# Changing a nanobody's loops against a Luteibacter DUF6968 protein

The site on this DUF6968 domain-containing protein, from an unclassified Luteibacter, posed a mixed chemical problem. A strand offered backbone hydrogen-bonding groups, a nearby helix presented hydrophobic side chains, and both acidic and basic residues lay around them.

Target sequence: MTNTFNKTSIAFEFDHKYGKSACLLIGTPIRLCEDEWQCPYQFVGLSNTKTRWISGADAYQSLVLAIRVAAAVFSQLEEVQDGTVTWLGSSNLALFKTSEP

Starting nanobody (VHH): QVQLVESGGGLVQAGGSLRLSCAVSGRTYFVSVVGWFRQAPGKEREFVAGIDNVQGRTYVADSAKGRFTISRDNAKNSVYLQMDSLKPEDTALYYCAAADSYYPKRPSRPEVYDYWGQGTQVTVSS

Structure prediction before any mutation:
């Protein structure tokens, strides 16, 4: 049995207008095979809570892609679009500009 | 919840062209991959083409290579399948599918897709 998230997972804690606990969890990339890794992410305390797995060619790529996908999803969440939830005062999780989410 | 609506199907003569559209909508409409599948009567559903929203890759089944082109318009949240040089064996119900997770080595596996449209009929006459 695999524990997708644990105490060493990275947590992006959000500010919630009504004080509810909300975060994004980024788990440790795991290896599926020689050229395939996958990184899980999950929003907690928000409307979109399903665990998503983002594959890349190595651990680094899977992690970076997972963060990029999570940032794209974050910007579209109802709680973010209506101003209920922010990350460090922002509706944008990405600290760098990318050509695509 | 993500919703997918296909359009653009119809009746066309062999050698003709059609363009299918898949409109992606919903409260959170970002998806990692959009794929097209087709199913002819009496046959198994088969992968046709896909495009990802993560690395910008496209995937085309051998049966469609050189004839079908998949593209994306992010402003319209739509994915298109341009089908050229159509043959009677391309006759099928064409489905749009989308996935939240990203498995670029498995784009042809229906089980990796979370959402499915209702399908649009393509009929190619000789």
């Amino acid at each position: 049995m695999t524990n997708t998230f644990n105490k060493t997972s990275i947590a992006f804690e959000f500010d919630h207008k009504y004080g509810k606990s909300a975060c994004l969890l980024i788990g440790t990339p795991i290896r599926l095979c020689e050229d395939e890794w996958q990184c899980p992410y999950q929003f907690v305390g928000l409307s979109n809570t399903k665990t998503r797995w983002i594959s890349g060619a190595d651990a680094y790529q899977s992690l970076v892609l997972a963060i990029r996908v999570a940032a794209a999803v974050f910007s579209q969440l109802e709680e973010v679009q209506d101003g209920t939830v922010t990350w460090l005062g922002s509706s944008n999780l990405a600290l760098f500009k990318t050509s695509e989410p | 919840q993500v919703q997918l609506v296909e359009s653009g199907g119809g009746l066309v003569q062999a050698g003709g062209s059609l363009r299918l559209s898949c409109a992606v909508s919903g409260r959170t409409y970002f998806v990692s991959v959009v794929g097209w599948f087709r199913q002819a009567p009496g046959k198994e559903r088969e992968f046709v083409a896909g495009i990802d929203n993560v690395q910008g890759r496209t995937y085309v089944a051998d049966s469609a290579k050189g004839r079908f082109t998949i593209s994306r318009d992010n402003a319209k949240n739509s994915v298109y399948l341009q089908m050229d040089s159509l043959k009677p064996e391309d006759t099928a119900l064409y489905y749009c599918a989308a996935a939240d997770s990203y498995y670029p080595k498995r784009p042809s596996r229906p089980e990796v897709y979370d959402y499915w449209g209702q399908g649009t009929q393509v009929t190619v006459s000789s």

All structures, and all verdicts on whether a change helped, hurt or left binding alone, came from computation rather than measurement. Residues were numbered sequentially along each chain, without an antibody scheme.

In the starting model, the binder's CDR1 loop lay against target V69 to E78, CDR2 touched target L65 and V69, and CDR3 ran along target R52 to S55 and reached E36. Each candidate was made from, and compared with, the incumbent, the best design up to that point.

## R106→L

Computed binding went down sharply with R106→L in CDR3. The arginine had formed a salt bridge with target E36, which neutral leucine could not replace. The candidate had no reliable bound pose, so the lost charge pair was only a plausible cause.

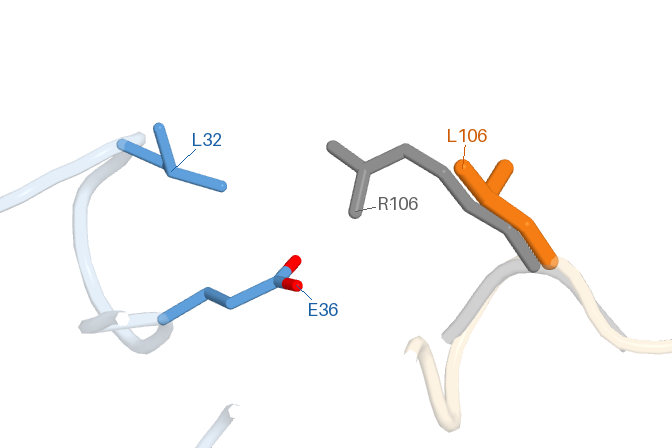
Binder R106→L near target L32 and E36, with the old side chain gray, the new one orange and target residues blue. The close-ups each come from a single predicted structure, whose polar contacts are dashed; only those that persist from model to model count as bonds in the text.

## S32→N

The CDR1 change S32→N was predicted to be beneficial, and this candidate became the incumbent. Both side chains only grazed target I54 and V69. Elsewhere, binder R27 gained a hydrogen bond to target S47 and binder Y29 settled against target V73 and L77, while binder F30 lost contacts with target V69, A72 and Q76. The benefit may have come indirectly, from a reseated loop.

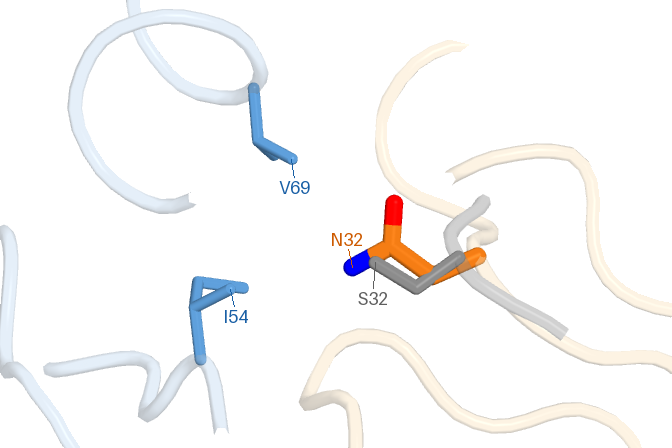
Binder S32→N beside target I54 and V69.

## Y29→D

Y29→D in CDR1 was predicted to be strongly deleterious. Tyrosine had rested on target V73, Q76 and L77 and hydrogen-bonded to E78; aspartate kept only Q76. Binder F30 picked up target L77, but binder R27 lost its bonds to target S47 and E78. A short carboxylate probably covered the hydrophobic patch poorly and repelled E78.

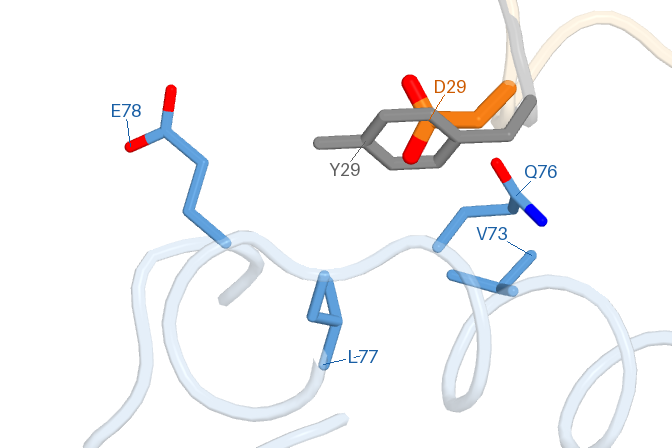
Binder Y29→D with target V73, Q76, L77 and E78.

## F30→Y, Y103→A and P104→G

Together, F30→Y in CDR1 and Y103→A and P104→G in CDR3 sent computed binding far down. The new Y30 kept target R52 and V73 but not N48. Binder Y103 had lain against target L32, Q38 and S55, hydrogen-bonding to Q38, and P104 had touched S55; their small replacements merely brushed E36 and S55. Lost packing and a looser loop were plausible causes, though no change was isolated.

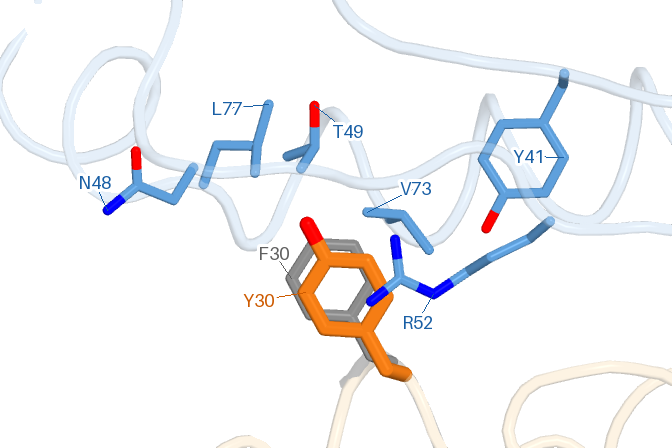
Binder F30→Y among target residues including N48, R52 and V73.

## P104→V

On its own, P104→V in CDR3 brought a large drop in computed binding. Proline had sat against target S55, whereas valine leaned on E36 and made backbone hydrogen bonds to both. Despite these gains, the hydrogen bonds from binder Y103 to target Q38 and from binder K105 to the target D35 backbone disappeared. Proline's rigid ring may have kept those neighbours in position.

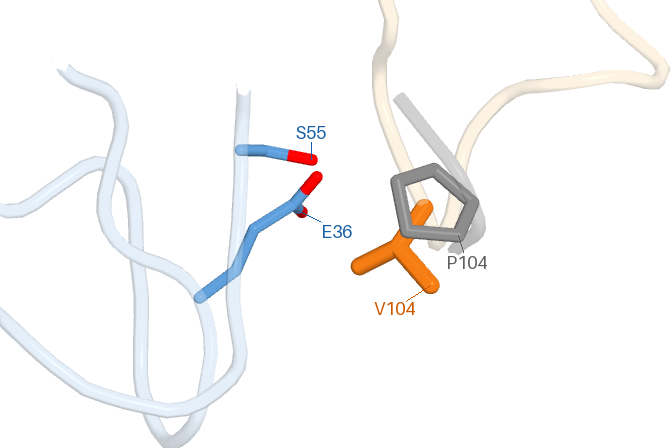
Binder P104→V next to target E36 and S55.

## N32→A, D100→Y and S101→W

The candidate combining N32→A in CDR1 with D100→Y and S101→W in CDR3 had much lower computed binding. Binder D100 had formed salt bridges with target K50 and R52, and S101 had hydrogen-bonded to the target W53 backbone. No dependable pose emerged. Trading these small polar groups for bulky rings was a likely problem, but the effects could not be separated.

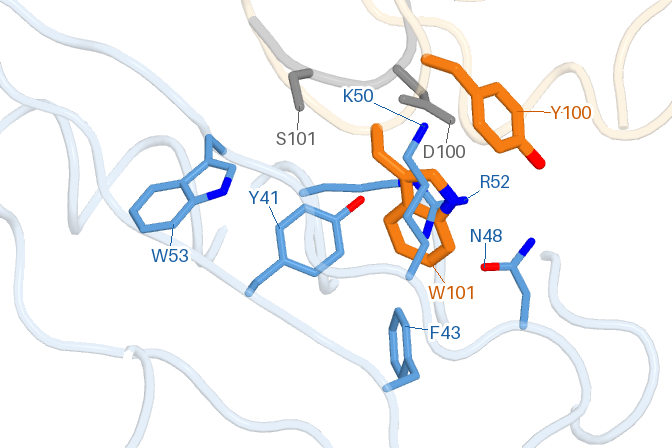
Binder S101→W and D100→Y, overlaid on the incumbent's pose near target K50, R52 and W53.

## Y29→M, N32→F and S101→Y

Y29→M and N32→F in CDR1, with S101→Y in CDR3, were predicted to be highly deleterious. They removed the ring covering target V73 and L77 and put aromatics where small residues had faced target V69 and W53. The binder could not be placed with confidence, leaving lost packing and crowding as conjectures.

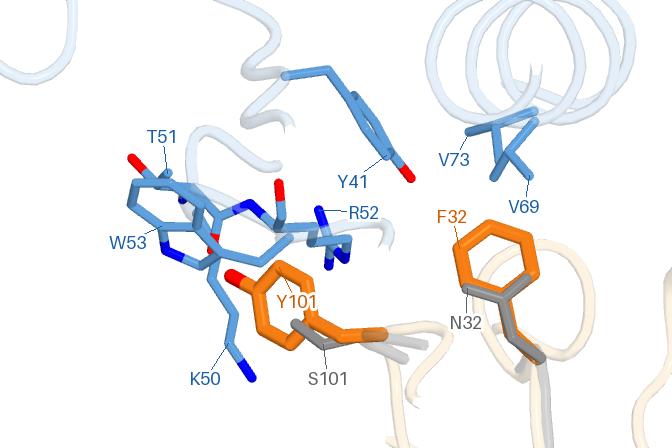
Binder S101→Y and N32→F, laid onto the incumbent's pose by target R52, W53, V69 and V73.

## N32→F, D100→F and S101→A

Computed binding fell steeply with N32→F, D100→F and S101→A, spanning CDR1 and CDR3. Phenylalanine offered no charge for target K50 and R52, and alanine had no hydroxyl for the W53 backbone. Either loss, or the bulk at binder position 32, could have mattered; there was no trustworthy complex to inspect.

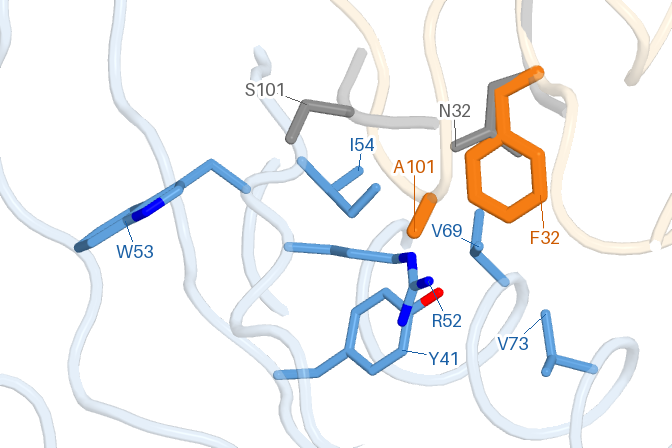
Binder S101→A and N32→F, superposed on the incumbent's pose with target W53, I54 and V69.

## D100→E, S101→N and P107→V

With the CDR3 changes D100→E, S101→N and P107→V, computed binding went up, and all three joined N32 in the new incumbent. E100 preserved the salt bridges to target K50 and R52, and N101 preserved the packing and hydrogen bond at target W53. Position 107 had no stable target contact before or after. Binder V54 gained packing against target L65, while binder P104 and K105 lost theirs against S55 and D35, respectively. Longer side chains of similar chemistry may have fitted better, but the contacts singled out no change.

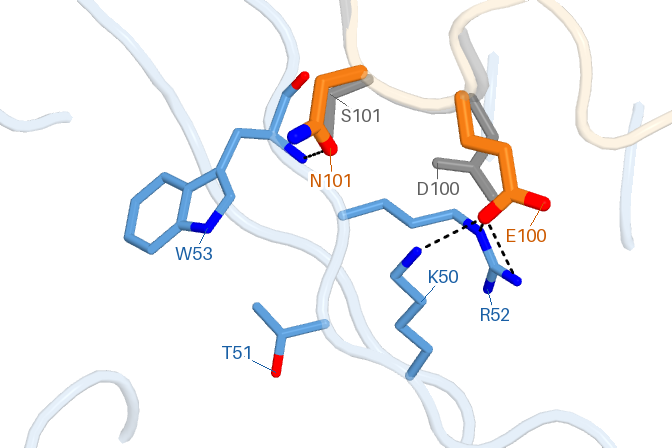
Binder D100→E and S101→N along target K50, T51, R52 and W53.

## Y29→P, N101→Y and Y102→F

A large fall in computed binding followed Y29→P in CDR1 with N101→Y and Y102→F in CDR3. Phenylalanine could in principle have kept Y102's backbone pairing with target W53 and S55. Suspicion therefore fell more on the lost ring near target V73 and the added bulk near W53, though without a credible pose this remained an inference.

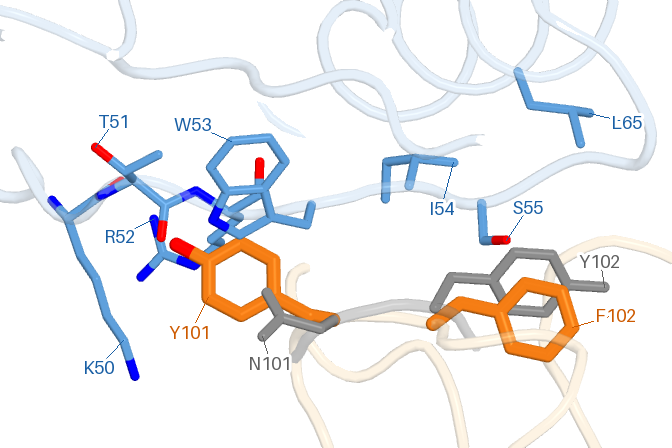
Binder Y102→F and N101→Y, overlaid on the incumbent's pose beside target W53, I54, S55 and L65.

## N101→I

N101→I alone was predicted to be severely deleterious. This CDR3 asparagine had hydrogen-bonded to the target W53 backbone, which isoleucine's branched hydrocarbon side chain could not do. The model settled on no convincing pose, consistent with a need for a polar group here.

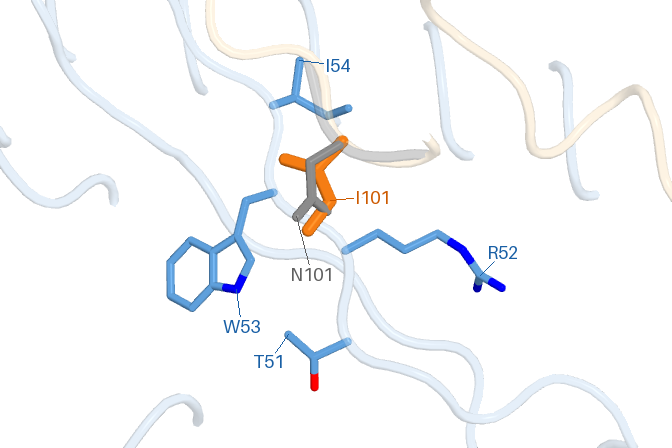
Binder N101→I, placed on the incumbent's pose near target T51, R52, W53 and I54.

## N101→E

Computed binding went down with N101→E, though less than with isoleucine. Glutamate still lay against target W53 but lost the hydrogen bond to its backbone. Serine and asparagine side chains can donate a hydrogen bond and a charged carboxylate cannot, which suggested that polarity alone was insufficient.

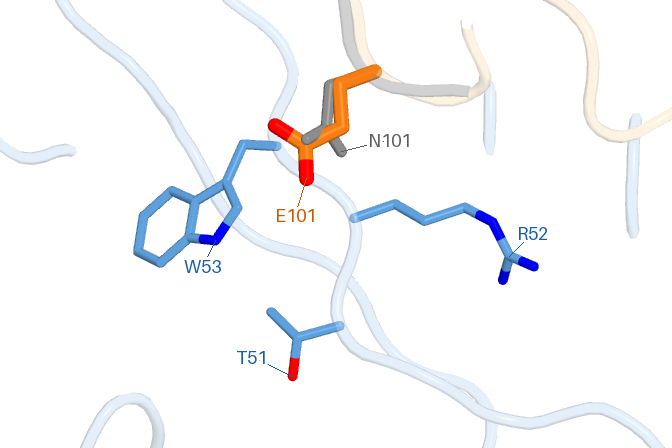
Binder N101→E with target T51, R52 and W53.

## N101→W

At the same position, N101→W drove computed binding far down. The compact amide that had met target W53 gave way to a large indole, and no reliable pose was found. Tryptophan also carries a donor, so size and geometry probably mattered as well.

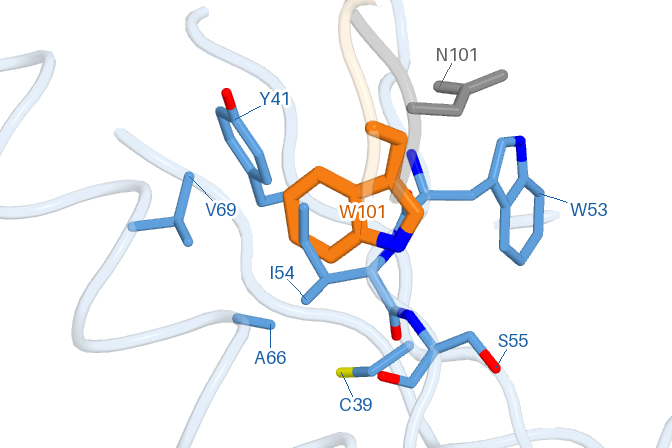
Binder N101→W, laid onto the incumbent's pose among target Y41, W53, I54 and V69.

## R106→G

R106→G in CDR3 was predicted to be deleterious. The salt bridge to target E36 vanished, and glycine made no lasting contact. Binder Y103 also left target Q38 and S55 for E36. Both replacements of R106 thus pointed to a useful charge pair, although the contacts did not explain why glycine cost less than leucine had in the starting design.

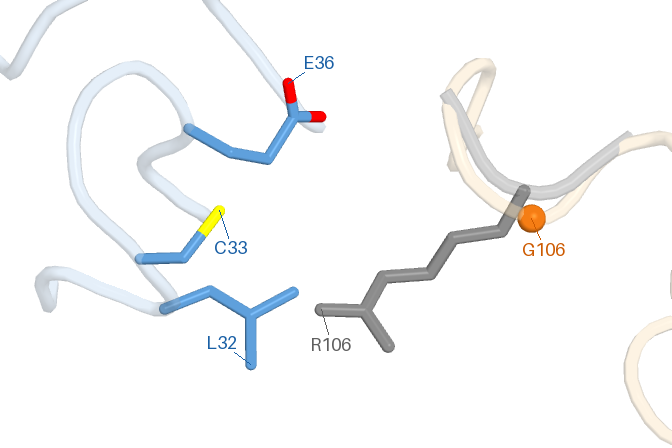
Binder R106→G near target L32, C33 and E36.

## Y102→D

Computed binding dropped heavily with Y102→D in CDR3. Yet aspartate retained the backbone pairing with target W53 and S55 and still touched I54, so its own contacts explained little. Nearby, binder Y103 lost target S55, and binder K105 lost its hydrogen bond to target D35. Replacing an aromatic ring with a charge beside hydrophobic I54 may have carried a desolvation cost.

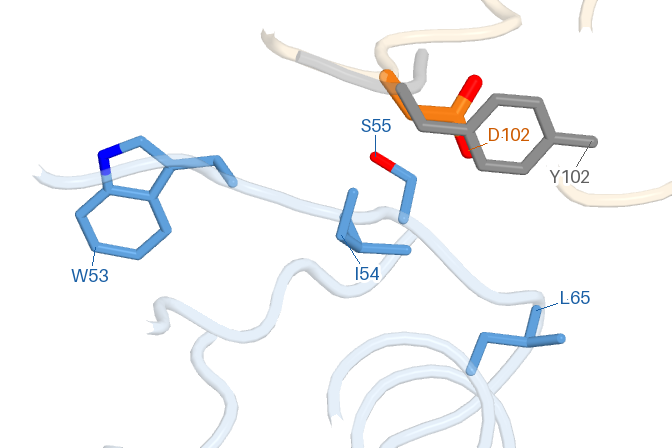
Binder Y102→D beside target W53, I54, S55 and L65.

## R27→Y, F30→L and Y102→Q

The combination of R27→Y and F30→L in CDR1 with Y102→Q in CDR3 was predicted to be very deleterious. R27 had hydrogen-bonded to target N48 and paired with E78, whereas tyrosine only skimmed E78. L30 held target R52 but lost N48 and V73. Q102 gave up target I54 and rearranged its bonds to S55. A new salt bridge from binder K105 to target D35 apparently could not offset these losses, whose separate costs were unknown.

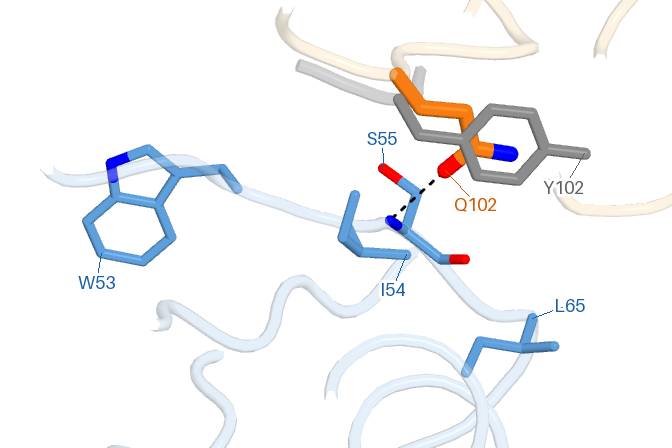
Binder Y102→Q with target W53, I54, S55 and L65.

## N32→E, Y103→D and R106→H

N32→E in CDR1, with Y103→D and R106→H in CDR3, lowered computed binding greatly. The ring against target L32 and Q38 was gone, as was the arginine paired with E36, and the bound pose was uncertain. A more negative CDR3 plausibly suited this acidic part of the target poorly, though E32 in the binder may also have contributed.

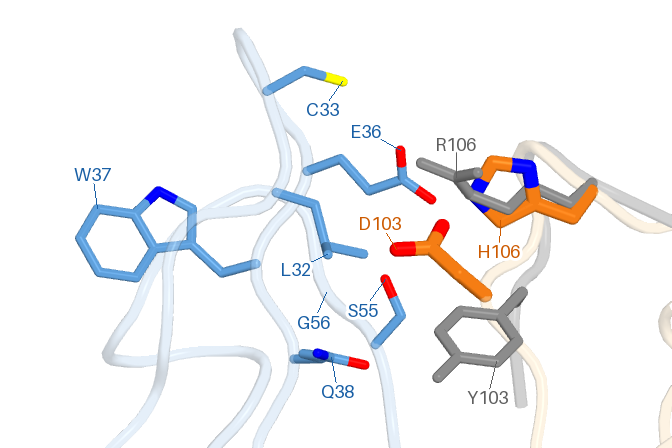
Binder Y103→D and R106→H, superposed on the incumbent's pose near target L32, E36, Q38 and S55.

## Y29→F, F30→Y and Y103→T

Computed binding declined with Y29→F and F30→Y in CDR1 and Y103→T in CDR3. F29 kept target V73 and Q76 but lost L77 and, lacking a hydroxyl, the hydrogen bond to E78. Y30 retained target N48, R52 and V73, while T103 scarcely reached Q38 and S55. The losses at binder positions 29 and 103 seemed the likelier causes, but neither change was tested alone.

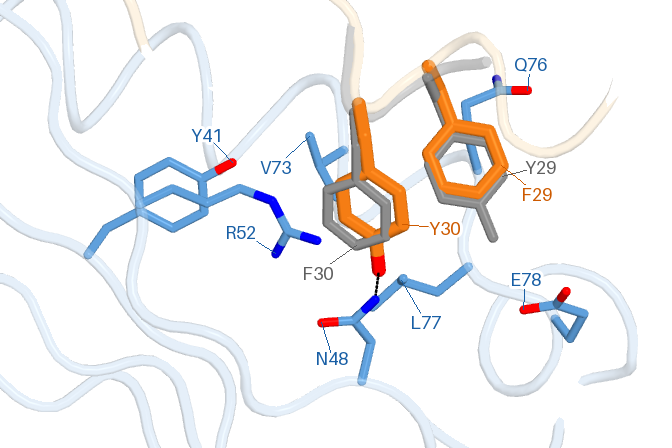
Binder F30→Y and Y29→F with target N48, R52, V73, Q76, L77 and E78.

## The final design and what the target favored

The best design carried S32→N, D100→E, S101→N and P107→V. Its computed binding was far above that of the start, and its interface was predicted with confidence.

Final nanobody: QVQLVESGGGLVQAGGSLRLSCAVSGRTYFVNVVGWFRQAPGKEREFVAGIDNVQGRTYVADSAKGRFTISRDNAKNSVYLQMDSLKPEDTALYYCAAAENYYPKRVSRPEVYDYWGQGTQVTVSS

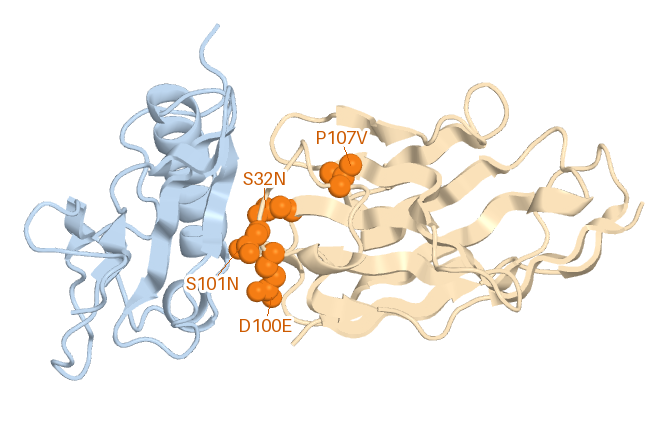
The whole final complex, with the target pale blue, the binder pale orange and side chains that differ from the start as orange spheres.

The predictions favored a CDR3 paired with the target strand at W53 and S55 through the backbone of binder position 102, with tyrosine there against I54. Beside it, they favored a small hydrogen-bond donor at 101, tyrosine at 103 for target L32 and Q38, and proline at 104. Complementary charges flanked this stretch: acidic binder residues at 100 and 114 met target K50, with 100 also reaching R52, and arginine at 106 met target E36.

In CDR1, the favored arrangement was arginine at 27 for target E78, tyrosine at 29 over target V73 and L77, an aromatic at 30, and asparagine at 32, probably acting indirectly. Support for binder positions 27, 30, 100 and 103 came only from contacts and combined changes, and 114 was never varied. The predictions argued against aspartate at 29 or 102, bulky, hydrophobic or acidic side chains at 101, valine at 104, and removing the positive charge at 106.